# Designing a nanobody against a Neptuniibacter glyoxalase-family protein

The target is a glyoxalase/bleomycin resistance protein/dioxygenase from Neptuniibacter.

Target sequence: MDFEFYAQRVFVTGFTEAVEFYSKVFSREPEFSDQSLGWAEFNLGGAKLALERLDADSDEVKELVGRFVGISLQVEDVSQSYRELVEQGVKFTGEPEKQVWGGTLAHFSDPEGNVISLFSM

Starting nanobody, numbered sequentially: QVQLVESGGGLVQAGGSLRLSCAASGYTGDIKRMGWFRQAPGKEREGVAAMLLGIDRTLYADSVKGRFTISRDKGKNTVYLQMDSLKPEDTATYYCAAFTYDSNGNTKSHWGQGTQVTVSS

Co-folded model of the target and the binder:
Amino acid sequence: MDFEFYAQRVFVTGFTEAVEFYSKVFSREPEFSDQSLGWAEFNLGGAKLALERLDADSDEVKELVGRFVGISLQVEDVSQSYRELVEQGVKFTGEPEKQVWGGTLAHFSDPEGNVISLFSM
Amino acid sequence: QVQLVESGGGLVQAGGSLRLSCAASGYTGDIKRMGWFRQAPGKEREGVAAMLLGIDRTLYADSVKGRFTISRDKGKNTVYLQMDSLKPEDTATYYCAAFTYDSNGNTKSHWGQGTQVTVSS
């Protein structure tokens, strides 16, 4: 049995703003984006991060939007990425911190409170 | 190579119904999403409805929710668009699209020739 990663789905209610935010963070346009459908895809080294719009009045918003997403994106230097992203107005939950396992870790939030981790060794 | 065969377009009075079909052939296991997009003269192409084949998730443009239904024939890469309560503003060329990933994970799009839907008052 072979598994293939399909996509990490990140749920948002403000689709246009989310596309702009993640395009800025990733320094690239999405490979696919359609405002009418509320779906966009970013290719992050062969893995996909997808933005999926939920209706703001959906019962799912409380459970799926504004959460710790649980993905870690590797960068070459978290401290450098932190400085660059803070300069661009991206909010982090704290400064980069060295971890007992040897890496450096930081977490940023999108405009709706979804949290994504960055790490470097 | 993915090939798409569309059918079901035509002329219909406002309030009427049409059903569009799209059959994909070729790399049946490679298709990740299929959907319908439309373009009216002088307007940009917009997504109408899409299905994420791996998770059976459907997406709709707000302008068609409650009137259009996308579905698929399980076991085949064929999708349908049931269009009810048609309005003159639904008049457009409707394109079937299928989306695959290449070996680097980049999204590749495949498009049909389009079928005309004309809704008269």

All structures and outcomes here come from model predictions, not from experiments.

## CDR3 and the target's charged side chains

The first variant carried T107W, replacing a CDR3 threonine that hydrogen-bonded to the target's E31, E41 and K48. The result was a large predicted loss. No reliable binding pose emerged, perhaps because tryptophan is too bulky for this polar site.

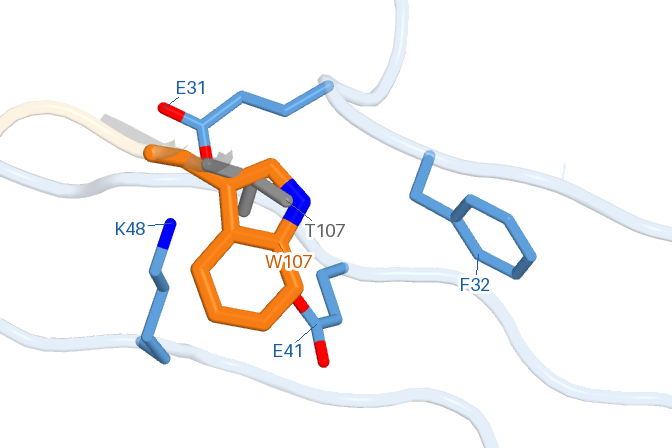
T107W overlaid on the earlier pose near E31, E41 and K48, with the old side chain gray, the new one orange and target residues blue. Throughout, dashed lines are the polar contacts of just the one model drawn; the text follows the consensus of the predictions, so the two can differ.

Y101K changed a CDR3 tyrosine that hydrogen-bonded to the target's E41 and lay against K48. Predicted affinity was lower. The lysine formed a salt bridge with the target's E4, but binder T107 lost its bond to E41. A positive charge near K48 may also have been unwelcome.

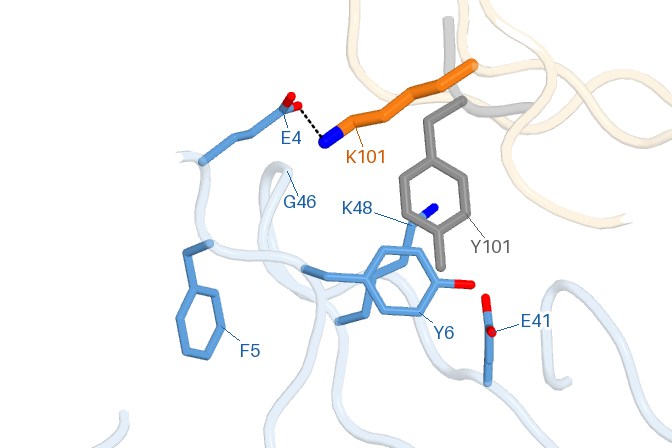
Y101K with target residues E4, E41 and K48.

## CDR2 and the surface around W39

L52S, L59H and N106Y came together. In CDR2, L52 had touched the target's W39, and L59 both L37 and W39, while N106 in CDR3 hydrogen-bonded to N43. This variant was predicted to bind far worse. It had no dependable pose, and although making both leucines polar could have weakened a hydrophobic patch, no single mutation can be blamed.

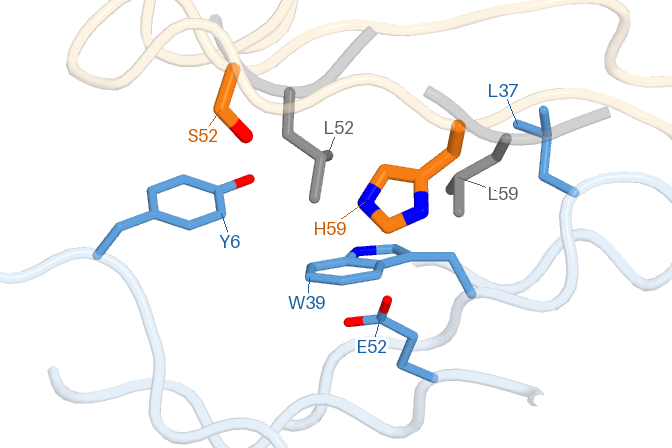
L52S and L59H near the target's L37 and W39.

L52T altered only the first of those leucines, a neighbor of the target's W39. It brought a predicted loss. Threonine touched the target's Y6 instead, and the binder's R33 and L59 lost contact with F32 and L37, respectively. The shorter side chain probably could not cover the tryptophan.

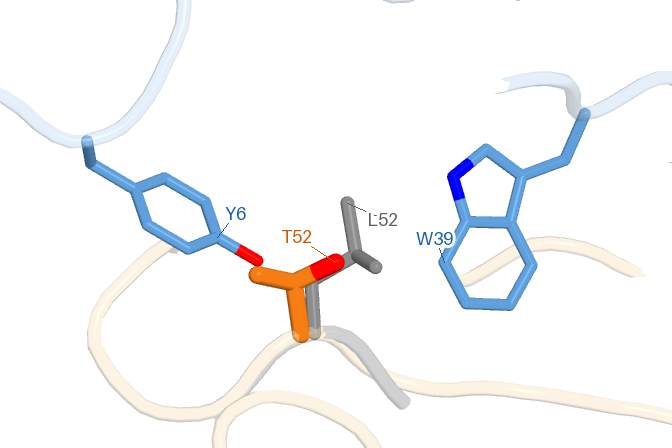
L52T with the target's Y6 and W39.

L59V shortened the leucine that spanned the target's L37 and W39. The variant was predicted to bind worse. Valine kept L37 but no longer reached W39, suggesting that leucine's extra length mattered.

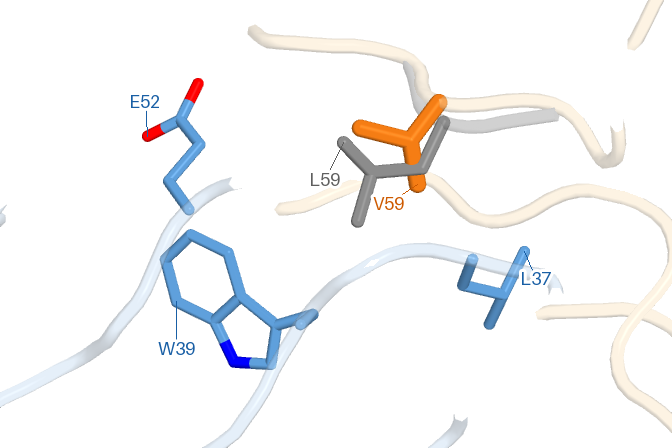
L59V beside target residues L37, W39 and E52.

## CDR3 and CDR1 around E41

T107I swapped the threonine bonded to the target's E31, E41 and K48 for another branched residue. Predicted affinity was much lower. Isoleucine merely rested against E31, and binder N106 lost its hydrogen bond to N43. The site likely needs the hydroxyl that isoleucine lacks.

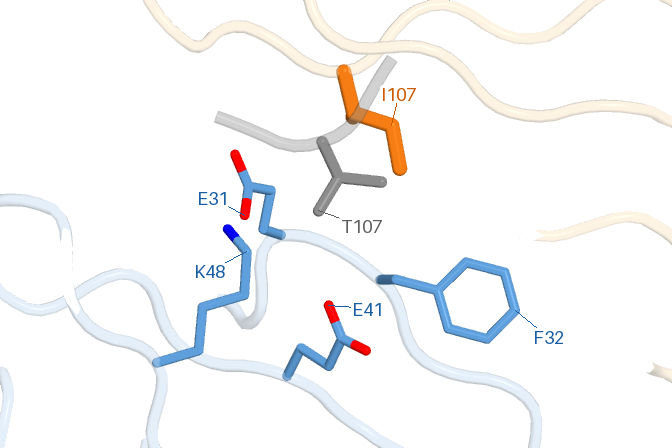
T107I among the target's E31, E41 and K48.

R33F replaced a CDR1 arginine that touched the target's F32 and W39 and formed a salt bridge with E41. This gave a predicted gain, and the variant became the parent sequence. Phenylalanine sat against F32 and E41, while the binder's L52 picked up Y6 and its N106 picked up E31. In these partly aromatic surroundings, a nonpolar ring may be worth more than a salt bridge.

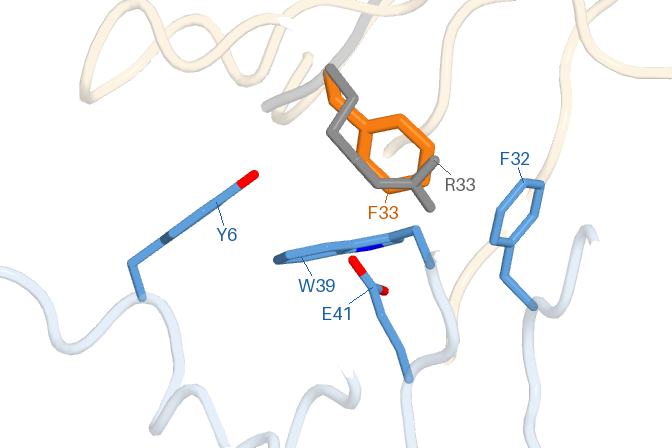
R33F with target residues F32, W39 and E41.

The next variant combined K32G, F33N and Y101W. In the new parent sequence, CDR1's K32 paired with the target's E4 and met Y6 through both packing and a backbone hydrogen bond. F33 touched F32 and E41, and Y101 engaged E41 and K48. A large predicted loss followed. Glycine made no lasting contact, asparagine kept only F32, and tryptophan moved to E31. The binder's framework residue F37 also lost the target's F32 and L37, suggesting that the mutations together shifted the pose.

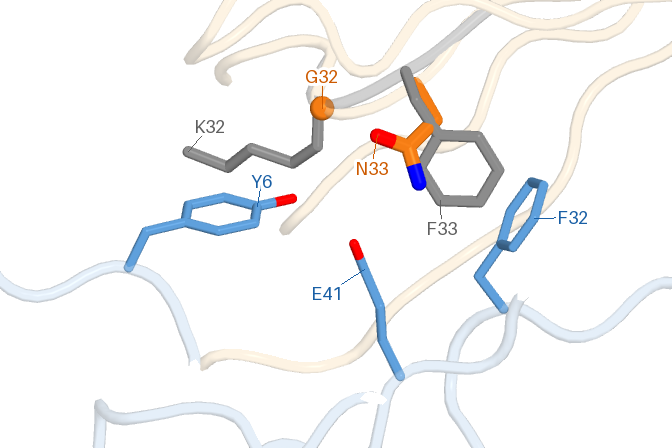
K32G and F33N near the target's Y6, F32 and E41, with the old binder overlaid on the new pose.

K32Y, F33M and N106R replaced binder residues that contacted E4 and Y6, F32 and E41, and E31 and N43, respectively. The combination was predicted to bind worse. Y32 touched Y6 and hydrogen-bonded to E41, M33 moved to W39, and R106 kept only E31. The binder's N104 also lost its backbone bond to N43, so a looser CDR3 may have contributed.

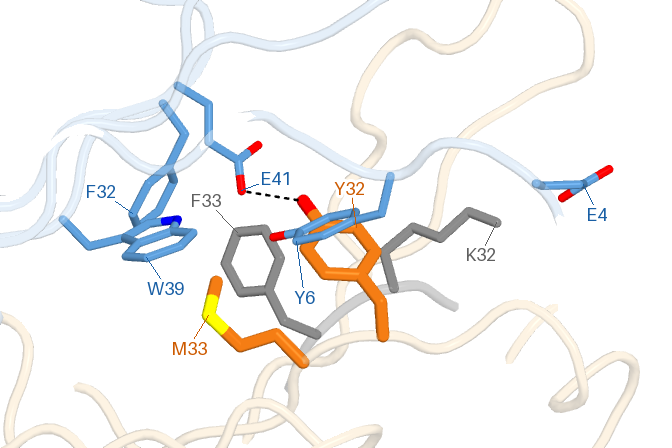
K32Y and F33M with the target's Y6, W39 and E41.

F33Q, Y101I and G105D changed the ring on the target's F32 and E41, the tyrosine at E41 and K48, and a CDR3 glycine whose backbone had bonded to N43 and K48 in the starting design. Predicted affinity fell sharply. Q33 hydrogen-bonded to Y6 and E41 but left F32, I101 touched Y6 and K48, and D105 held N43 and met G46. Backbone bonds from binder K32 and N104 disappeared. Lost aromatic packing and a distorted loop are both plausible causes.

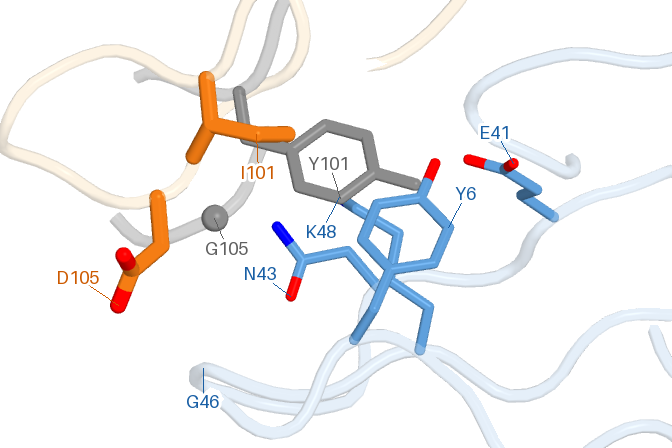
Y101I and G105D near target residues Y6, N43, G46 and K48.

G29D in CDR1 and K108L in CDR3, both at positions without persistent target contacts, accompanied F33M, which replaced the ring on F32 and E41. Predicted affinity was essentially unchanged, and the parent sequence was kept. Methionine still touched the target's F32, while D29 and L108 formed no stable contacts. Another hydrophobic side chain may therefore serve at position 33.

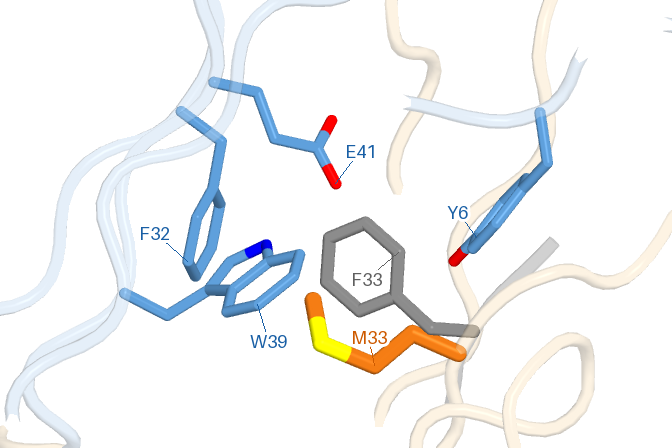
F33M beside the target's F32, W39 and E41.

## Position 59 in CDR2

L59Y enlarged a leucine that, in this parent sequence, touched the target's W39. The variant was predicted to bind much worse. Tyrosine kept W39 and added E52, but binder F33 left F32 and E41, and K32 lost its backbone bond to Y6. The larger ring may have pushed the nanobody out of register.

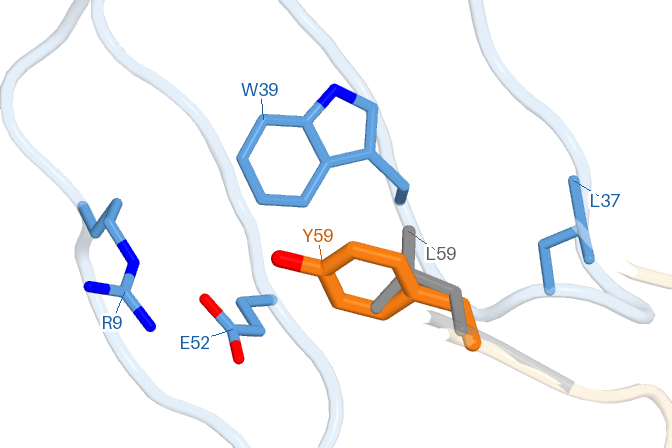
L59Y with target residues L37, W39 and E52.

## The three loops along the target's strands

T107S removed a methyl group from the threonine that bonded to the target's E41 and K48 and, through its backbone, E31. It produced a predicted loss. Serine retained only the backbone bond, suggesting that the methyl helps hold the hydroxyl in position.

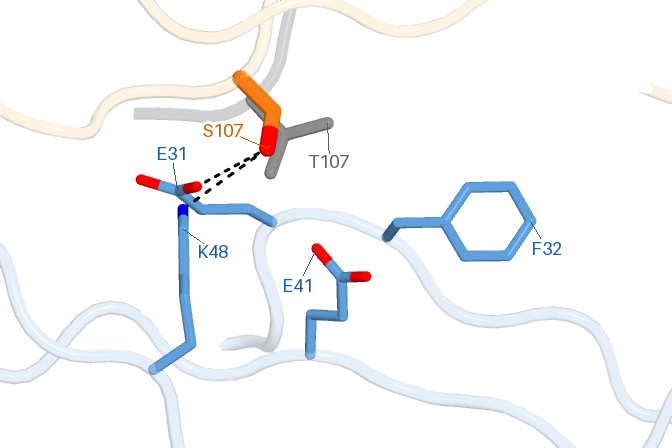
T107S near the target's E31, E41 and K48.

K32Y and F33M returned, this time with S109R in CDR3. The lysine had contacted the target's E4 and Y6 and the phenylalanine F32 and E41, while the serine had no regular partner. Predicted affinity stayed about level, leaving the parent sequence in place. Y32 again engaged Y6 and E41, M33 touched W39, and R109 lay against F32. Compared with the earlier N106R combination, either keeping N106 or gaining this F32 contact could explain the difference.

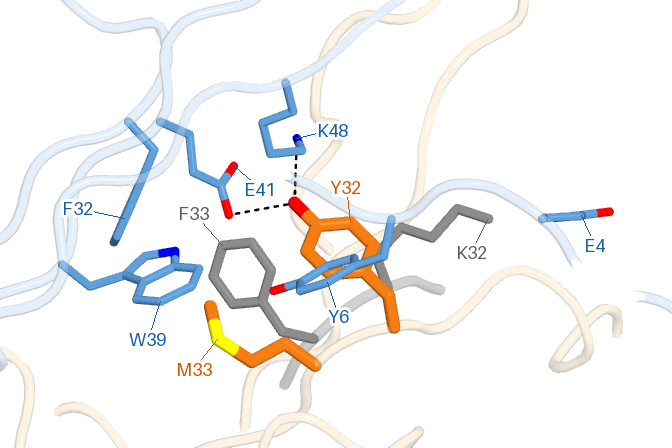
K32Y and F33M with the target's Y6, F32, W39 and E41.

L53F in CDR2 was combined with Y101S and K108F in CDR3. Of the old residues, only Y101 consistently contacted the target, at E41 and K48. The variant was predicted to bind better and became the parent sequence. S101 hydrogen-bonded to K48, and binder I55 gained contacts with Y6, R9 and W39, although F33 lost E41 and L52 lost Y6. Neither new phenylalanine steadily touched the target. The loops may have settled differently, but the contacts cannot assign credit to any one mutation.

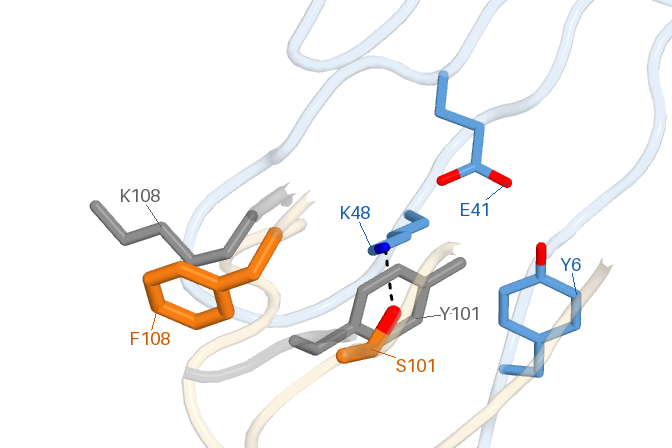
Y101S and K108F with target residues Y6, E41 and K48.

## What the predictions favor

The best design carried R33F, L53F, Y101S and K108F. It was predicted to bind far better than the starting nanobody, with a confidently modelled interface.

Final sequence: QVQLVESGGGLVQAGGSLRLSCAASGYTGDIKFMGWFRQAPGKEREGVAAMLFGIDRTLYADSVKGRFTISRDKGKNTVYLQMDSLKPEDTATYYCAAFTSDSNGNTFSHWGQGTQVTVSS

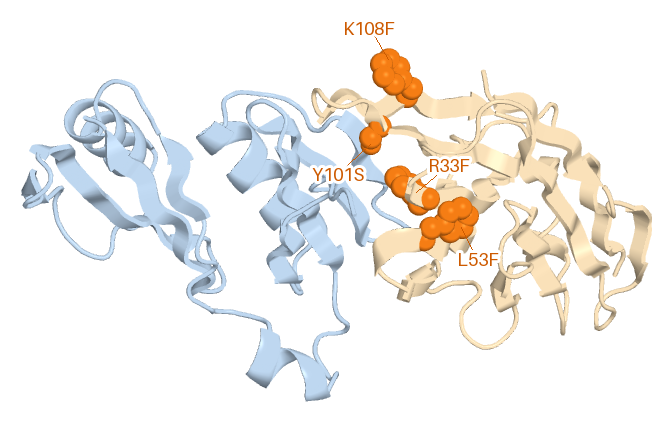
The final complex, with the target pale blue, the binder pale orange and side chains that differ from the start as orange spheres.

The predictions favor hydrophobic cover for the target's F32, L37 and W39. At binder position 33, phenylalanine did better than arginine, and methionine was tolerated in some combinations. Leucine suited positions 52 and 59, with I55, F37 and F99 adding further packing.

On the polar side, they favor threonine at binder position 107, bonded to E31, E41 and K48, and the backbone of N104 and G105 against N43. Position 101 accepted a small hydroxyl side chain as part of a combination. Salt bridges from binder R57 to E52 and E60, and from K65 to D55, were also present, though never tested by mutation.

The changes to avoid are threonine at 52, shorter or bulkier residues at 59, lysine at 101, and serine or larger hydrophobic residues at 107. Polar amides at 33 are also suspect, although they appeared only alongside other mutations.